# A minibinder on the strands and loops of transthyretin-like protein 46

The surface we are looking at belongs to transthyretin-like protein 46 from Trichinellida. It takes in two stretches of strand, a short piece of helix and the surrounding loops, and a helical binder of 82 residues covers it.

Here is the target: MLLHFTGVLFFIFSTTVHCDLQRVIVKGKLMCGDKPAANIALKLVDIDIGSDDVLDKKTTDKEGNFIVDGKTSEMTNIDPILKIYHDCVDYLPCQRRWKIKIPKQYINHEGSKNLKIMDLGTWNLEAHLKEDINCF

And here is the starting binder: QVIKILAQFIQQYASLKFISDKESAEEKKKSMKKAFKKELKSKGIDFDEYKDLFKKYIDEAEKNVKSFEEAKKYAKRILKKQ

Modelled complex:
């Protein structure tokens, strides 16, 4: 009886210790040619089997700036991707989706004292016309 | 102004393989080169005047840059040299 309870407690303790809050922060500026790409939709997602989990949703401001900041609690490392939905140089109604993989070093784990932010810098969406396209 | 535009482009070009799937990265590199040449032309800058410098930095970055953060450091070194 005593050994049975000890085994259960050890098992429960091990699983709770491995569950971890994970936070991803990405910032940048988007351009369409020489002009800021304003009101561009961004989704920070965790890639999962079946469907992606949305960690944050934002749009670029009038100068094309953005910050996405998302967090989730998982037992294993997440696979974060930033999705950017744009129509730069498209004659409506087309929309393109640019996917950016977030390097694992930018996953901030619970208890981290040095918050890591991925700064993309300034990117011109004209270079990303070969992304997934949806014309309707 | 040209060297600043070039350094920013090289940073982004060198970073692609660390933020994109391998196959997608090669297609994006081609698209980025076209967009870069178009940007220079729109600013009245002759790409042919800088093509050897461009190739030098592209080749060096592909050989030596090993992470997203190294791409940023490499771009800063380009700006310091010029």
């Amino acid at each position: 009886m005593l050994l049975h309870f000890t085994g259960v407690l050890f098992f429960i303790f091990s699983t709770t210790v491995h569950c971890d809050l994970q936070r991803v922060i990405v910032k940048g500026k988007l351009m369409c040619g020489d002009k800021p790409a304003a009101n561009i939709a961004l989704k920070l997602v965790d890639i999962d089997i079946g469907s992606d989990d949305v960690l944050d949703k934002k749009t670029t401001d009038k100068e094309g700036n953005f910050i996405v900041d998302g967090k989730t609690s998982e037992m294993t490392n997440i696979d974060p991707i930033l999705k950017i939905y744009h129509d730069c140089v498209d004659y409506l109604p087309c929309q393109r989706r640019w996917k950016i993989k977030i390097p694992k070093q930018y996953i901030n784990h619970e208890g981290s004292k040095n918050l890591k932010i991925m700064d993309l810098g300034t990117w011109n969406l004209e270079a990303h016309l070969k992304e997934d396209i949806n014309c309707f | 102004q040209v060297i600043k535009i070039l350094a920013q482009f090289i940073q982004q070009y060198a970073s692609l393989k660390f933020i994109s799937d391998k196959e997608s990265a090669e297609e994006k590199k081609k698209s980025m080169k076209k967009a870069f040449k178009k940007e220079l032309k729109s600013k009245g800058i002759d790409f042919d005047e800088y093509k050897d410098l461009f190739k030098k930095y592209i080749d060096e970055a592909e050989k030596n840059v090993k992470s997203f953060e190294e791409a940023k450091k490499y771009a800063k070194r380009i700006l310091k040299k010029q």

Every structure and every shift in binding is computed, and none is confirmed by measurement.

At the outset, the binder's helix 1 lies along the target's T122 and W123, helix 2 rests on the target's A127, and helix 4 meets the target's Y106 and M118. Each mutant is made from the best design so far, which we call the template.

## Helices 1 and 2 at the target's strand

Introduced into the binder, Q8->H/Q12->F/S31->L/M32->R gives a predicted affinity that is severely compromised. In the template, Q8 and Q12 hydrogen-bond to the backbone of target T122, Q12 and M32 lean on target W123, and S31 touches target A127. The mutant cannot be placed reliably on the target, and we cannot divide the blame among its four changes.

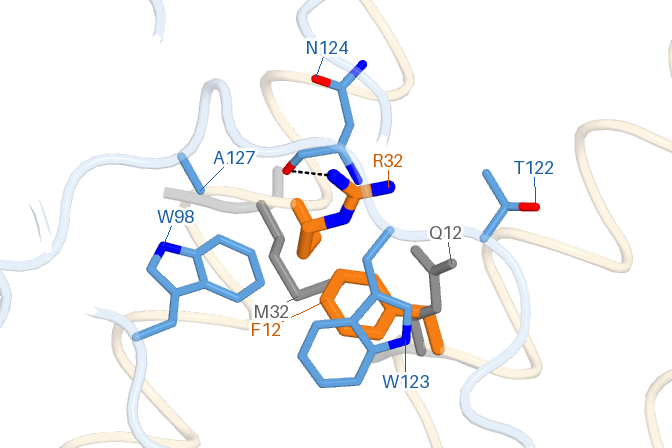
Q12->F and M32->R near target W98, T122, W123, N124 and A127, with old side chains gray, new ones orange and target residues blue. The close-ups each come from a single predicted structure, whose polar contacts are dashed; a bond that most other predictions lack is treated as absent in the text.

The Q8->H variant is predicted to bind the target about as well as the template. Histidine keeps the hydrogen bond to the backbone of target T122 and also rests against that residue, while binder K72 reaches the backbone of target D119. One polar side chain seems to stand in for another, and we keep glutamine.

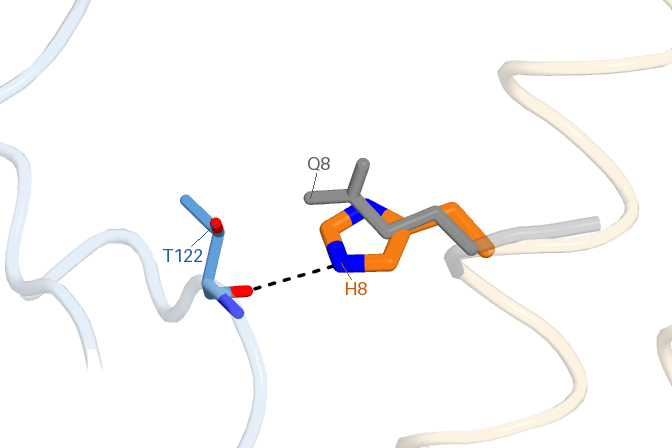
Q8->H beside target T122.

When you put Q12->V into the binder, modelled affinity for the target falls steeply. This helix 1 glutamine both bonds to the backbone of target T122 and lies against target W123; with valine, no convincing complex emerges. Valine is shorter, has no polar tip and suits helices less well, and any of these could contribute.

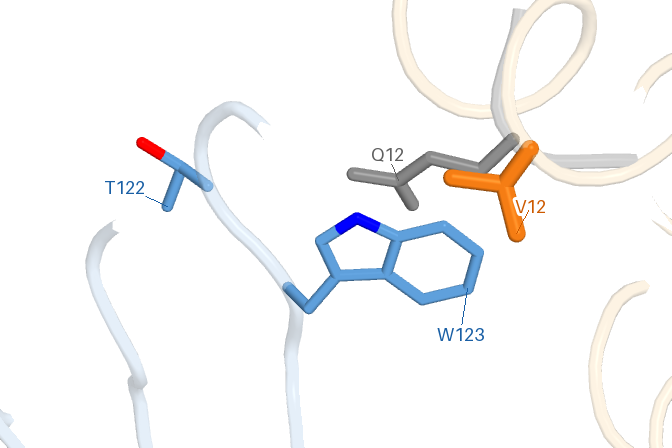
Q12->V laid onto the template's pose, with target T122 and W123.

## The loop after helix 1 and its flanking helices

The binder bearing S20->Q is expected to engage the target more tightly than the template does. Serine, in the loop after helix 1, only grazes target K101. Glutamine hydrogen-bonds to the backbone of target K99 and lies against target L129, presumably thanks to its longer reach.

The whole binder also shifts. Its Q8 now rests on target T122 and its F9 on target N124 and A127, while its Q12 gives up the bond to target T122 and its M32 leaves target W123. This mutant becomes the template.

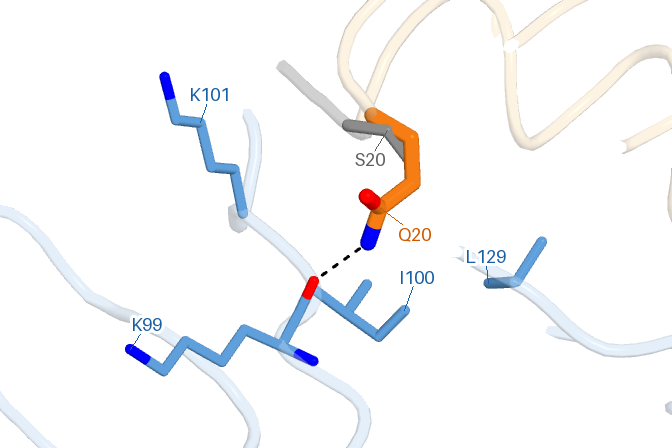
S20->Q among target K99, I100, K101 and L129.

If Q8->E is engineered into this binder, the target is predicted to find it a far looser partner. Glutamine rests on target T122, whereas glutamate finds no lasting contact. The binder moves again: its F9 leaves target N124 and A127, and its Q12 trades the backbone of target N124 for that of T122. The two side chains are alike in size, so the negative charge is the likely trouble.

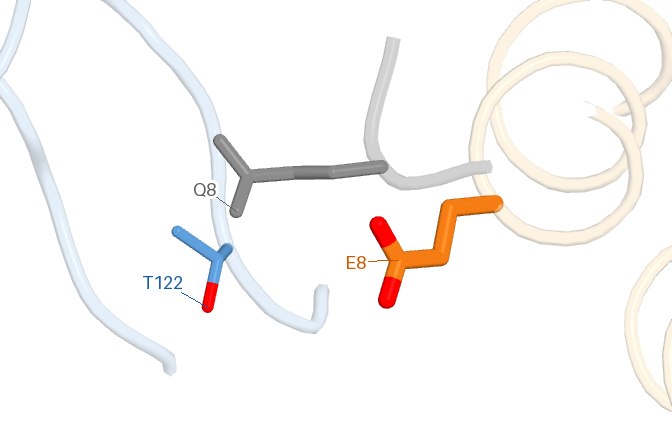
Q8->E beside target T122.

Probably, going by the prediction, M32->E leaves the binder holding the target much less tightly. The helix 2 methionine sits against target A127, and the mutant has no dependable placement. Pressing a carboxylate onto an alanine would strip away water without offering a charged partner, which may explain the loss.

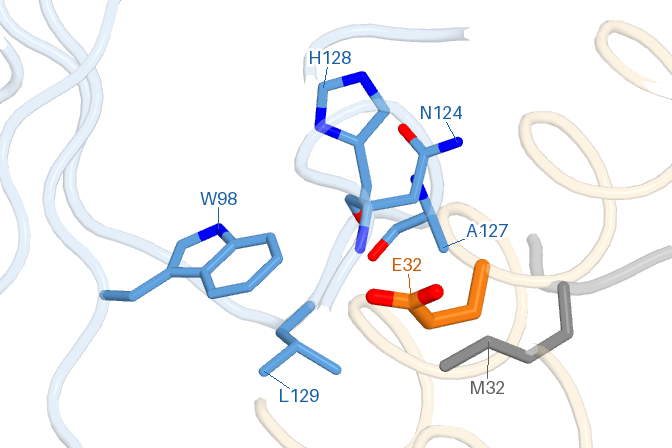
M32->E laid onto the template's pose, with target W98, N124, A127, H128 and L129.

Introduced into the binder, Q12->S/I19->M/Q20->K/K28->Q gives a computed affinity that is badly compromised. In the template, Q12 lies on target W123 and bonds to the backbone of target N124. Binder I19 nestles among target I100, P103 and W123 and pairs backbones with target K101, while binder Q20 and K28 touch target L129. No trustworthy complex remains, so we cannot tell which loss matters most.

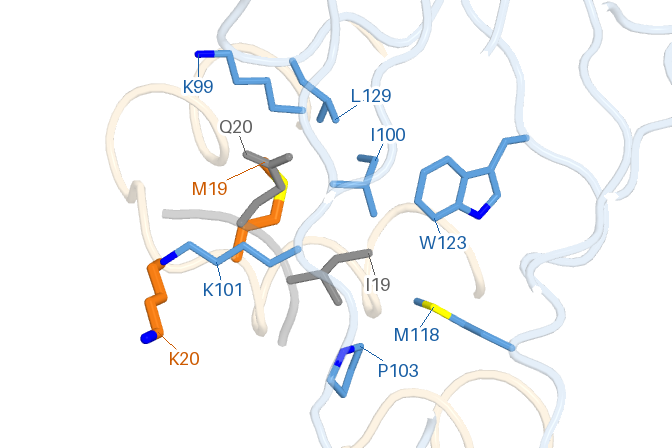
I19->M and Q20->K laid onto the template's pose, near target K99, I100, K101, P103, W123 and L129.

## The charged rim and the contacts beside it

The F9->H/K22->D/E23->V/E39->H variant is predicted to bind the target better. On helix 1, a phenylalanine resting on target N124 and A127 becomes a histidine that hydrogen-bonds to N124, and binder Q12 closes in on that same asparagine. In the binder's loop, K22 and E23 have no stable partners, whereas D22 brushes target K99 and K130, and V23 leans on K130. On helix 2, H39 lies against target D34, as the glutamate does.

The charges plausibly help: an acid replaces a lysine near target lysines, and another acid disappears from beside a target aspartate. No change is tested alone, however, and all four go into the template together.

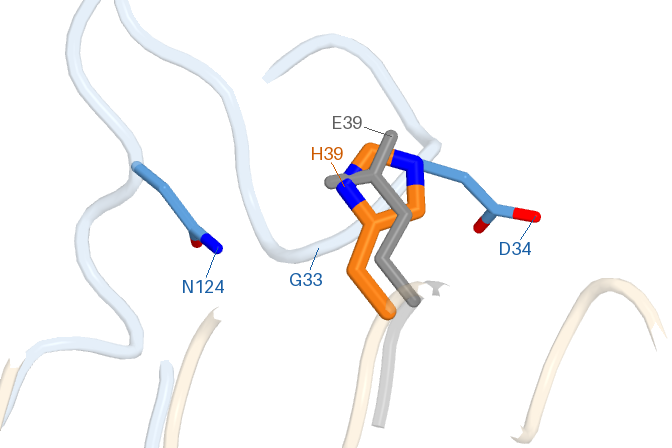
E39->H near target G33, D34 and N124.

When you put D21->Q into the binder, predicted affinity for the target falls. This loop aspartate forms a salt bridge with target K101, and neutral glutamine makes no lasting contact. The backbone bond between binder I19 and target K101 goes too, suggesting that the charge pair helps hold this segment in place.

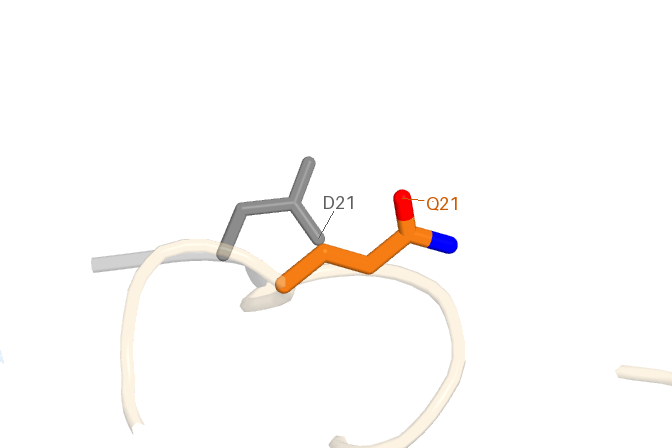
D21->Q, with the template laid onto the mutant's pose.

The binder bearing Q8->H, now in this newer setting, is modelled to engage the target about as tightly as the template does. Either side chain rests on target T122, and binder H39 adds a contact with target G33. Again histidine is tolerated without clear benefit, and glutamine stays.

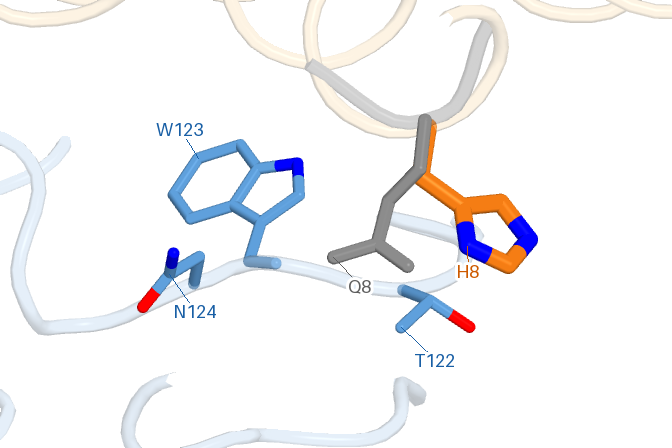
Q8->H alongside target T122, W123 and N124.

If K43->R is engineered into this binder, the target is expected to find it a looser partner. Lysine on helix 2 touches target D34; arginine does so too and adds a salt bridge, while binder H39 gains a hydrogen bond there. But binder H9 loses its bond to target N124, binder Q12 no longer presses on that residue, and binder K38 loses its salt bridge with target E126. The local gain seems to cost more elsewhere.

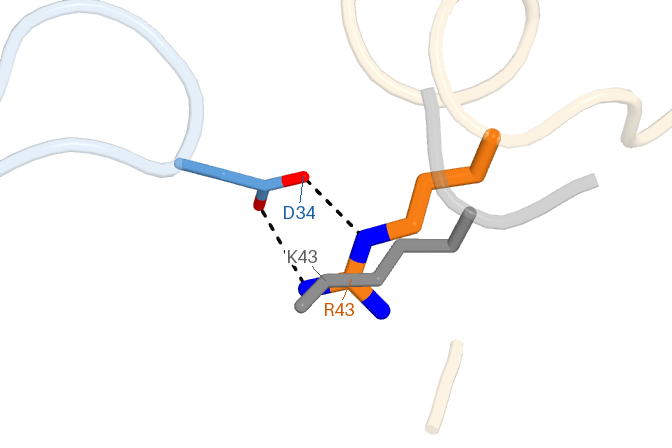
K43->R beside target D34.

Probably, as modelled, Q20->L leaves the binder gripping the target less tightly. In this template the loop glutamine simply lies against target L129, and so does leucine, so the local contact does not explain the drop. The cause may lie along helix 1, where Q8 leaves target T122, and H9 and Q12 each lose a contact with target N124.

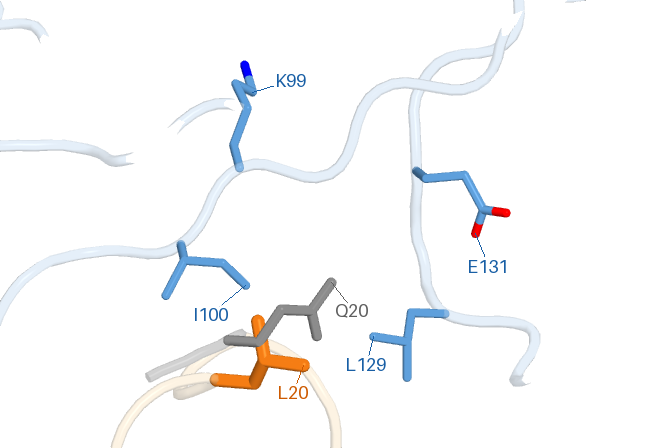
Q20->L among target K99, I100, L129 and E131.

Introduced into the binder, Q11->G/Q20->M/K38->L/H39->S gives a predicted affinity that is roughly conserved. Glycine forfeits a hydrogen bond from helix 1 to the backbone of target L120, and leucine forfeits the salt bridge with target E126. Methionine keeps the contact with target L129, while serine leaves target D34 to hydrogen-bond with target N124. Binder H9 also settles against that asparagine. Gains and losses may cancel, and the template stands.

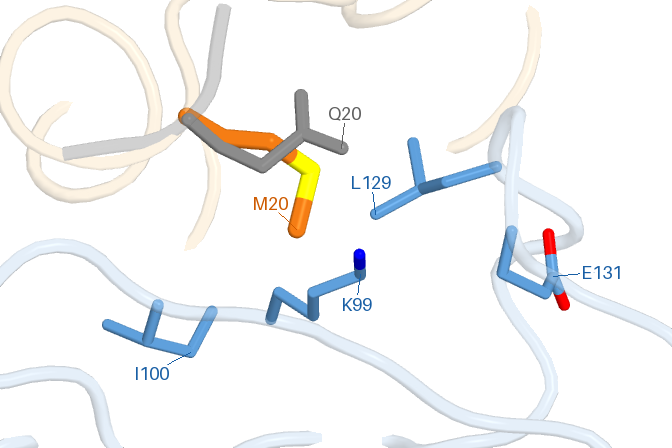
Q20->M among target K99, I100, L129 and E131.

The D21->S variant is computed to bind the target worse. Like glutamine, serine loses the salt bridge with target K101, and binder I19 again loses its backbone bond to that lysine. Two neutral replacements of different sizes now fare alike, which points to the charge as the useful feature.

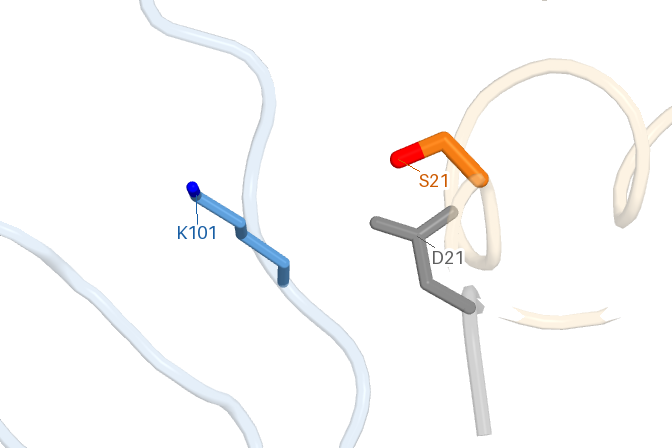
D21->S near target K101.

## Helix 1, then helix 4 at the target's tyrosine

When you put K17->L into the binder, predicted affinity for the target rises. Neither side chain at this helix 1 position keeps any hold on the target, and the only new contact is binder H9 settling against target N124. The effect looks indirect. Leucine may steady the helix or the binder's fold, though the contacts cannot establish that. We carry it into the template.

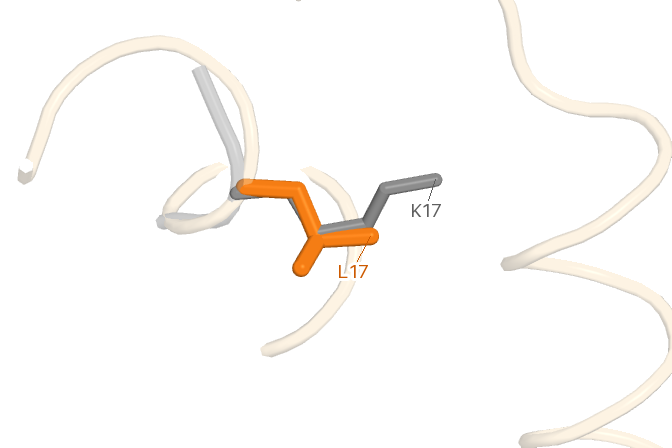
K17->L on the binder, with no target residue close enough to be drawn.

The binder bearing E69->D is expected to engage the target about as tightly as the template does. The helix 4 glutamate hydrogen-bonds to target Q105 and Y106 and lies against the tyrosine. The shorter aspartate keeps only the bond to Y106, so the other contacts appear to add little. We retain glutamate.

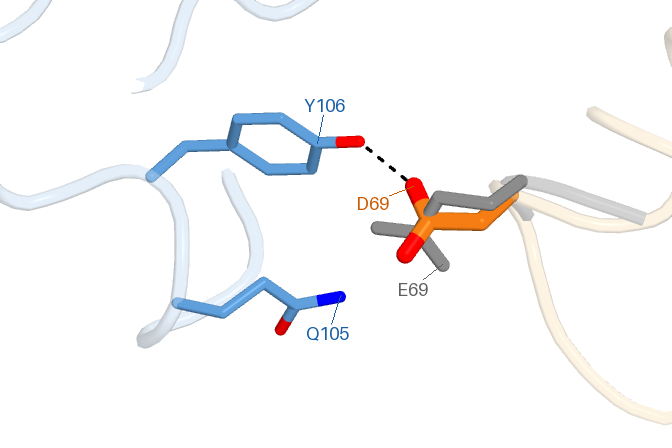
E69->D beside target Q105 and Y106.

If F68->V is engineered into this binder, the target is predicted to find it a much looser partner. The phenylalanine ring on helix 4 spans target Y106, M118, D119 and L120, and valine scarcely reaches them. Binder Q8 and H9 also lose hold of target T122 and N124, respectively. This largely hydrophobic patch seems to need a large side chain, perhaps to seat the whole binder.

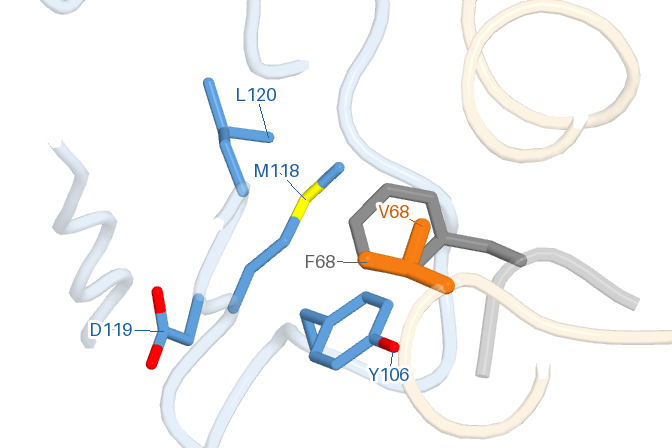
F68->V facing target Y106, M118, D119 and L120.

## The interface as a whole

The best design carries F9->H/K17->L/S20->Q/K22->D/E23->V/E39->H. It is predicted to bind far better than the start, and its interface is modelled with confidence.

Here is its sequence: QVIKILAQHIQQYASLLFIQDDVSAEEKKKSMKKAFKKHLKSKGIDFDEYKDLFKKYIDEAEKNVKSFEEAKKYAKRILKKQ

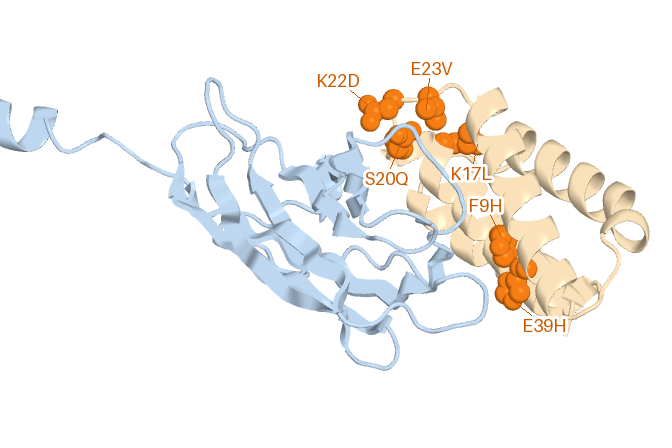
The whole final complex, with the target pale blue, the binder pale orange and side chains that differ from the start as orange spheres.

So what does this target want? The predictions favor hydrophobic side chains on its nonpolar patches: a large ring at binder position 68 against target Y106 and M118, and methionine at 32 against target A127. Binder I19 sits among target I100, P103 and W123, though it is never tested alone.

Along the target's strand, they favor neutral polar residues: glutamine or histidine at binder position 8, and glutamine at 12 for its reach to the backbone. Histidine at 9 bonds to target N124, though it shares its credit with binder D22, V23 and H39. In the binder's loop, they favor glutamine at 20 beside target L129 and aspartate at 21 opposite target K101. Away from the contact surface, leucine suits position 17.

The predictions argue against an acid at binder position 8 or 32, valine at 12 or 68, leucine at 20, a neutral residue at 21 and arginine at 43. That arginine reminds us to judge any new contact by what happens across the rest of the interface.